The target was a periplasmic heavy metal sensor from Ignavibacteria.

Target sequence: MKKYFLFLIILLTASGVFGQVKEEDKRRPKPWEKIEQLEKAKLIEVLDLDEQTAIKFFSRRKEHQKQMRDLMDSRENMLKELEKNIKEKGTKDGYYTDQVNKILEIEKQMSLAKQNFFKSLNDLFTPEKIAKLTVFEYKFRREIAQSLMGRKRPED

Starting binder: MTEEELEEIVEAIIEVLVAAFAASGKDVSEEEVEKALKSLSEDELVRLFDFIQLYFEDLEEEQ

Co-folded model of the target and the binder:
Amino acid sequence: MKKYFLFLIILLTASGVFGQVKEEDKRRPKPWEKIEQLEKAKLIEVLDLDEQTAIKFFSRRKEHQKQMRDLMDSRENMLKELEKNIKEKGTKDGYYTDQVNKILEIEKQMSLAKQNFFKSLNDLFTPEKIAKLTVFEYKFRREIAQSLMGRKRPED
Amino acid sequence: MTEEELEEIVEAIIEVLVAAFAASGKDVSEEEVEKALKSLSEDELVRLFDFIQLYFEDLEEEQ
């Protein structure tokens, strides 16, 4: 069950597949755009953002999301390399320790990137708005997950 | 969020996943995707949704 789900995530990260879909599917609305628009609208409402503040916030959040994706890709590549080295049994304990430490350093960088993103918002948001943003991010995804888990199929 | 908004989001996520599997050459039904998603914990689902947002948001912004 969980291995099937991990396989599903791996398939979704195949960027070459996304490129082909883009060329042939000019006609479709993107379902993710609807989700993104709803999230942005809720953030503007919850944080009471004016137009200029919203533009700056979402621009900075986009840059942060790009940085996080790059770090996640690096971590994934290092984990794949570590798994390969274990499988082939061709390396030494010192190399395993070094590989593990590099992966942990990426995780530290991901934490720092989020901290720096929040610090970058201090010119836009009061501490109260930062707290509201933090709670919003926690609740938005969780409400969606709870709705999915509670879905009833129409059974006969 | 309203119940209608949540239902729209859940349906869109399932549709995106079905489309991603199809693009990778694997046919899966919406029921199969929903069953797989329901096998996850709430925390795992939250992580999956964050992951999907990071990758699909960039791919859909052209300029």

All structures and binding effects described here were predicted by a model, and none was measured in a laboratory.

The first candidate, E5→K + L37→P + Q53→Y, was predicted to bind far worse than the starting design. Originally, binder E5 formed a salt bridge with target K42, binder L37 lay against target L148, and binder Q53 hydrogen-bonded to target E39 and R141. The variant could not be placed reliably, so its contacts were unknown. Proline may have disrupted the binder's second helix, but its effect was not isolated.

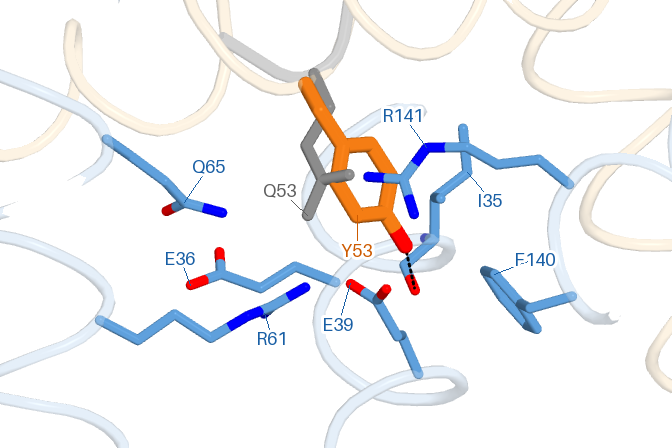
Q53→Y, with the old side chain in gray, the new one in orange, and target residues including E39 and R141 in blue. Dashes in these pictures mark polar contacts in a single prediction; the text follows the consensus of the predictions, so the two can differ.

L6→I + Q53→R, also made from the starting design, was computed to be unfavorable. Binder L6 had rested against target E143, I144 and S147, whereas isoleucine only grazed E143 and S147. The arginine formed salt bridges with target E39 and E137 but also approached target R61 and R141, whose positive charges may have offset that gain.

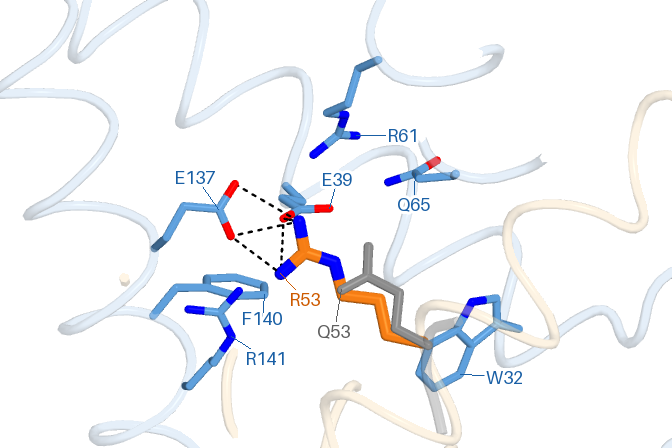
Q53→R among target E39, R61, E137 and R141.

The calculation strongly disfavored E15→Y + V16→W + E60→D. Binder E15 had leaned on target P31, binder V16 had brushed target P31 and W32, and binder E60 had sat near the like-charged target E33. No dependable arrangement emerged for the variant, possibly because this part of the first helix lacked room for two large rings.

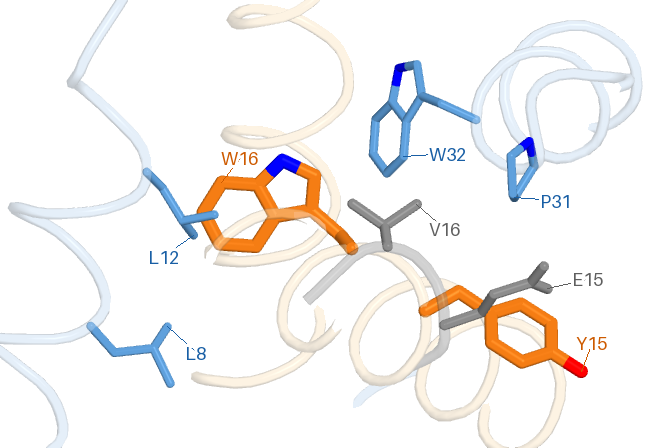
V16→W and E15→Y laid onto the earlier pose, beside target L8, L12, P31 and W32.

I9→L + E11→R + L48→I was a poorer predicted binder. In the first helix, the leucine kept the contacts with target I35, L38 and I144 and added F140, while the arginine lost a faint contact with target R151. Binder I48 newly reached target F5 and L6. Apart from a lost salt bridge between binder E61 and target K62, the contacts offered little explanation.

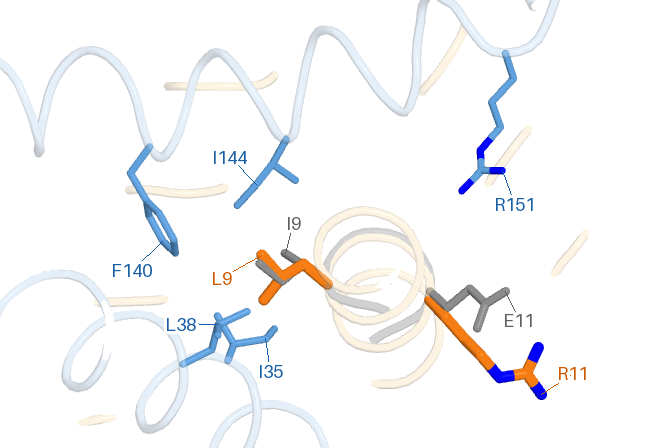
I9→L and E11→R with target I35, L38, F140, I144 and R151.

E11→Y + F51→M + E57→F left predicted binding about the same, and the starting design remained the running best. Binder F57 replaced an acid near target E36 and lay against target I35, E36 and E39. Binder M51 kept target M72 and added T13, while binder Y11 found no steady partner. The pose shifted and binder I52 and Q53 left target W32, so gains and losses may have cancelled.

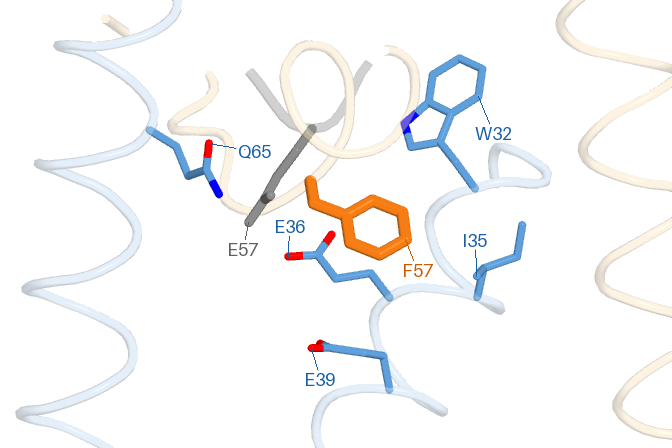
E57→F beside target I35, E36 and E39.

E42→Q + L54→Q + F56→E was expected to hurt binding. All three changes lay in the third helix. Binder position 42 lost its salt bridge to target R142 and its hydrogen bond to Q146. Position 54 exchanged target Q65 and M72 for M68, and position 56 lost target F18 while keeping W32. Making two hydrophobic side chains polar plausibly left nonpolar target surface less well covered.

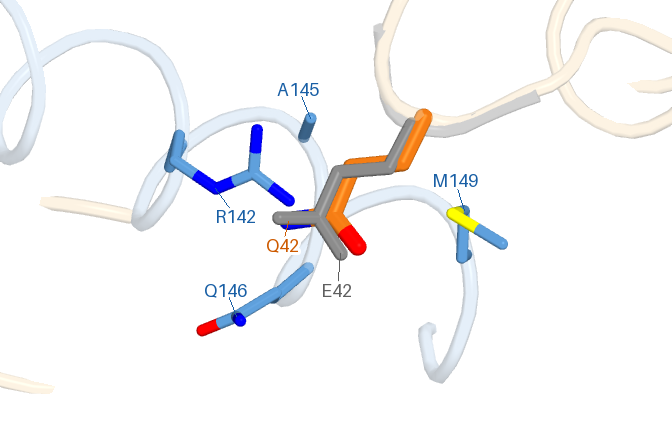
E42→Q with target R142, Q146 and M149.

E5→W + E15→H + E57→K was predicted to bind worse. The tryptophan touched target K42 and F140 but could not keep the salt bridge, and the histidine stayed against target P31. The lysine traded an acid's proximity to target E36 for a hydrogen bond to target Q65. That apparent relief came with a shifted pose in which binder M1 lost target F140 and E143, and binder I52 lost target W32.

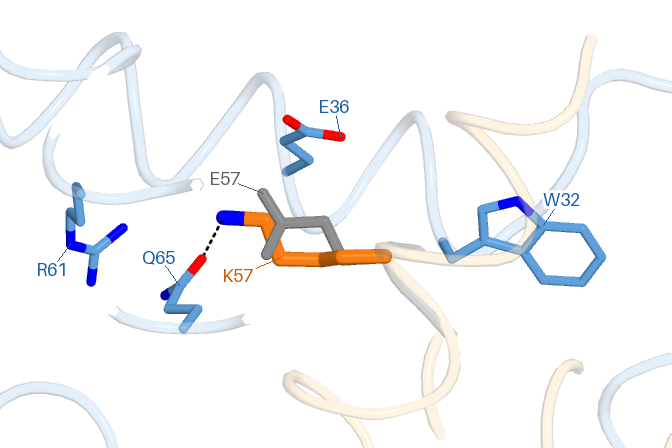
E57→K near target E36, R61 and Q65.

M1→L + E15→K was disfavored by the calculation. At the binder's N-terminus, leucine retained target F140 and exchanged E143 for K42. Binder K15 only skimmed target P31, and binder E61 lost its salt bridge to target K62. These small losses may have added up.

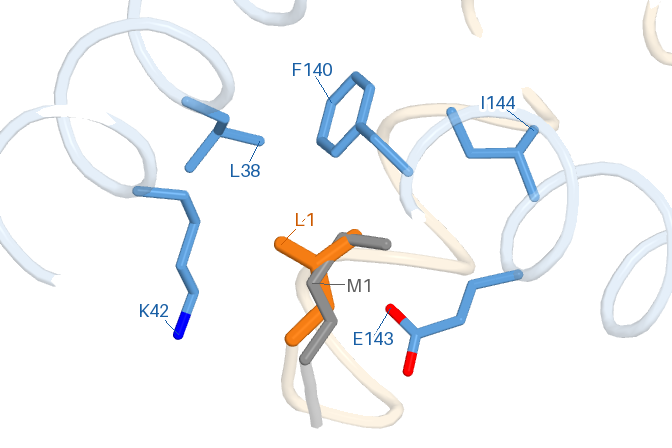
M1→L with target K42, F140 and E143.

L37→T + K38→Q + E42→G was computed to be roughly neutral and was not kept. In the second helix, binder T37 drew back from target L148, and binder Q38 exchanged target L148 and R151 for M149. Glycine gave up the polar bonds to target R142 and Q146. New contacts, including binder I13 with target L148, may have compensated. The salt bridge from binder E42 thus appeared dispensable, at least in this combination.

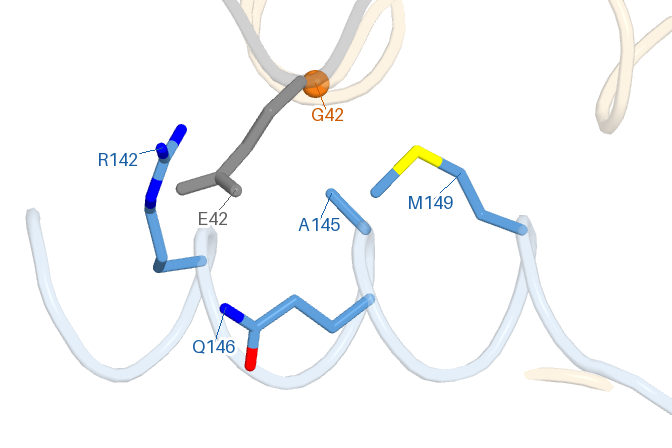
E42→G opposite target R142, A145, Q146 and M149.

A19→I + Q53→L was predicted to bind better and became the running best. Binder A19, in the first helix, had lacked a steady partner, whereas isoleucine reached target V21 and P31. Binder L53 gave up target W32 and the hydrogen bonds to E39 and R141, lying instead against target F140 and R141 as the pose shifted. Arginine has a hydrocarbon stem beneath its charged tip, so leucine can suit it as a neighbor. Added nonpolar contact was a likely cause, though neither change was tested alone.

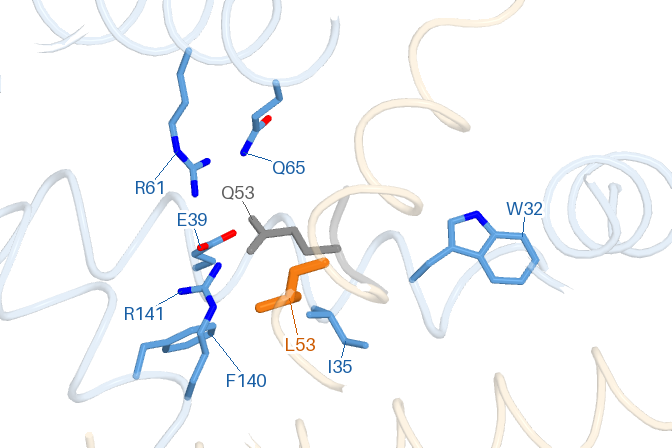
Q53→L among target W32, E39, F140 and R141.

Made on this new background, E8→Q + E32→R + L48→M had little predicted effect and was set aside. Binder position 8 still only brushed target K34 and L38, and binder position 32 still had no lasting contact. Methionine extended a marginal touch on target I9 into contact with target F5, L6 and I9, yet the extra surface brought no evident net benefit.

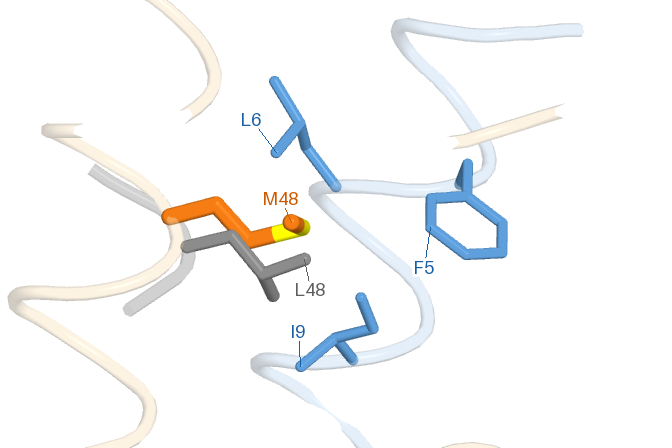
L48→M beside target F5, L6 and I9.

E3→K + F21→A + F49→W was a much poorer predicted binder than the running best. Binder F21 had covered target F5, L8, I9 and L12, and alanine lost that whole hydrophobic patch. Binder W49 kept target I144, left A145 and reached I35, F140 and R141, and the pose moved. Binder position 3 had no steady contact in either form, making the missing ring or the enlarged one the likelier cause.

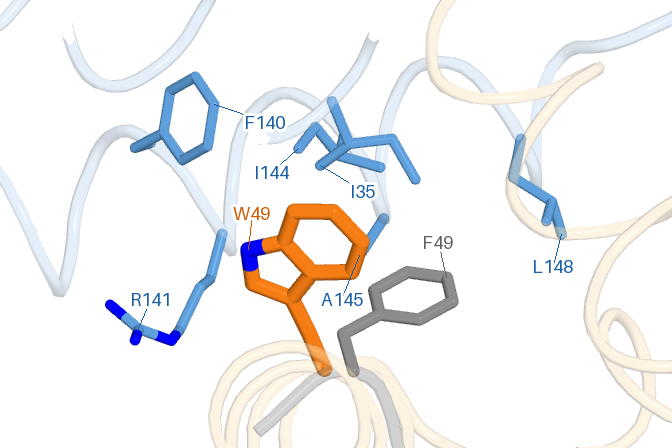
F49→W with target I35, F140, R141, I144 and A145.

E5→K + I19→L + E32→R was computed to be unfavorable. Reversing the charge at binder position 5 replaced the salt bridge to target K42 with a contact on target L38. Binder L19 kept target V21 but lost P31, suggesting that side-chain shape mattered there. Binder R32 again found no partner on the target.

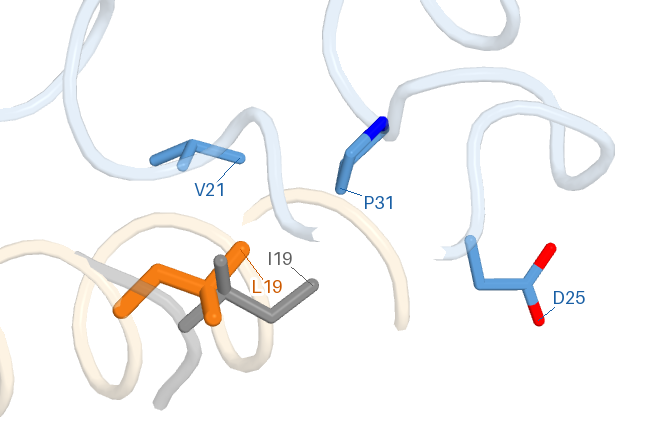
I19→L near target V21, D25 and P31.

E5→Q + A20→P + L53→A was expected to hurt binding greatly. The bridge to target K42 was again lost, and binder A53 touched target W32 in place of F140 and R141. Binder P20 added target V17 and V21 to the existing F18 contact, but proline lacks a backbone hydrogen-bond donor and may have strained the first helix. The hydrogen bond from binder Y55 to target D73 also disappeared.

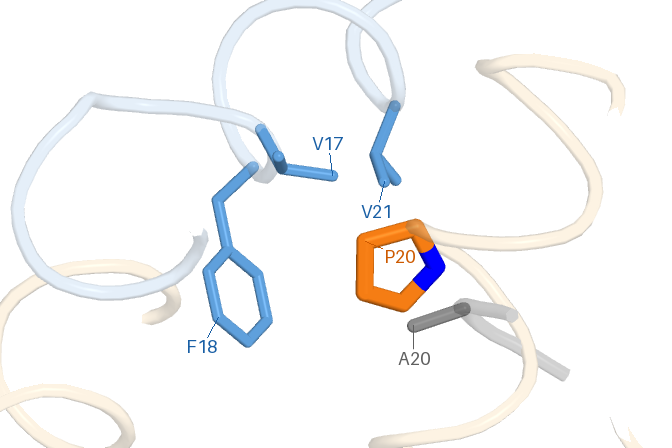
A20→P beside target V17, F18 and V21.

The calculation disfavored L6→I + L40→M. Binder I6 kept target E143 but lost I144 and S147, while binder M40, in a loop, left target L6 and scarcely reached F5. Both candidates carrying L6→I had lost contact there and fared worse, hinting that leucine, which branches farther from the backbone, fitted this surface better.

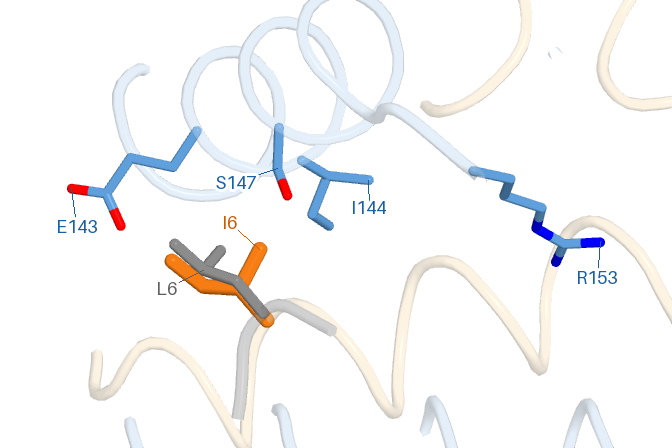
L6→I with target E143, I144 and S147.

E3→K + F51→K + Y55→H was computed to be favorable, and all three changes passed into the running best. Binder F51 had touched target T13 and M72. Lysine kept M72 and added a salt bridge to target E76, a pairing suited to a long carbon chain with a charged tip. Binder H55 preserved tyrosine's contact with target R69 and hydrogen bond to D73, and added target F18. Binder K3 made no steady contact, so the gain more probably arose in the third helix.

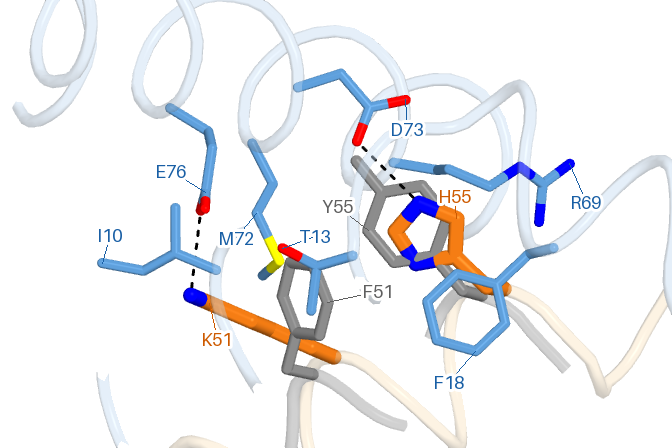
Y55→H and F51→K with target F18, R69, M72, D73 and E76.

V16→I + F56→L + E57→D was a better predicted binder and was carried forward. Binder I16 stayed against target P31 and W32 with a slightly larger side chain, and binder L56 kept target W32 while adding I35. Binder D57 lost a hydrogen bond to target Q65, touched K62, and sat near target E36 instead of E39. Since a like-charge pairing persisted, a closer nonpolar fit around target W32 seemed the likelier explanation.

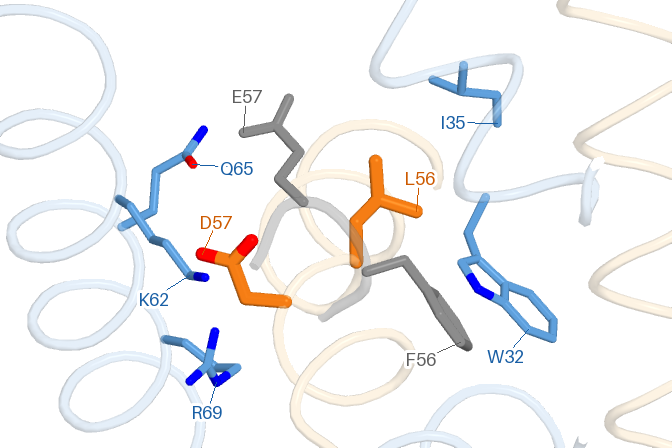
E57→D and F56→L, with the old binder laid onto the new pose, near target W32, I35, K62 and Q65.

This candidate was the best overall, predicted to bind far better than the starting design and with a confidently modelled interface. It carried E3→K + V16→I + A19→I + F51→K + Q53→L + Y55→H + F56→L + E57→D.

Final binder: MTKEELEEIVEAIIEILVIAFAASGKDVSEEEVEKALKSLSEDELVRLFDKILLHLDDLEEEQ

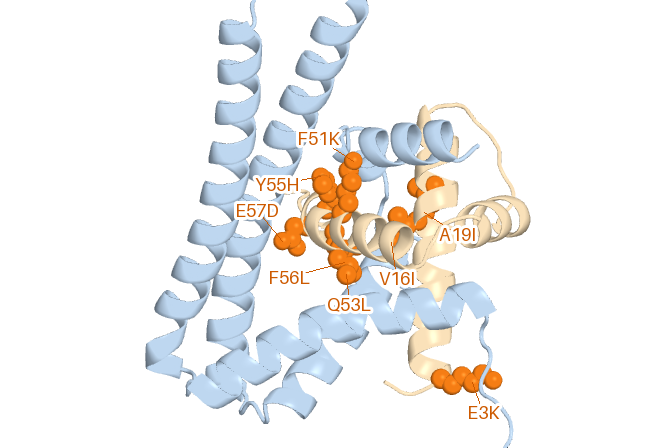
The final complex, with the target in pale blue, the binder in pale orange, and side chains that differ from the start as orange spheres.

The predictions favored a broad hydrophobic interface carried mainly by the binder's first and third helices. Binder L6, I9, F49 and L53 covered the target helix around F140 and I144, binder I16, I19 and L56 gathered around target P31 and W32, and binder F21 lay on target F5 and L8. Medium-sized aliphatic side chains were preferred at binder positions 19, 53 and 56.

Around that core, the favored design paired binder E5 with target K42, binder D50 with target R141, binder K51 with target E76, and binder H55 with target D73. Because changes always came in groups, individual preferences remained inferences. On that basis, the calculations argued against helical prolines, large rings at binder positions 15 and 16, isoleucine at 6, loss of the acid at 5 or the ring at 21, and a charged, aromatic or very small side chain at 53.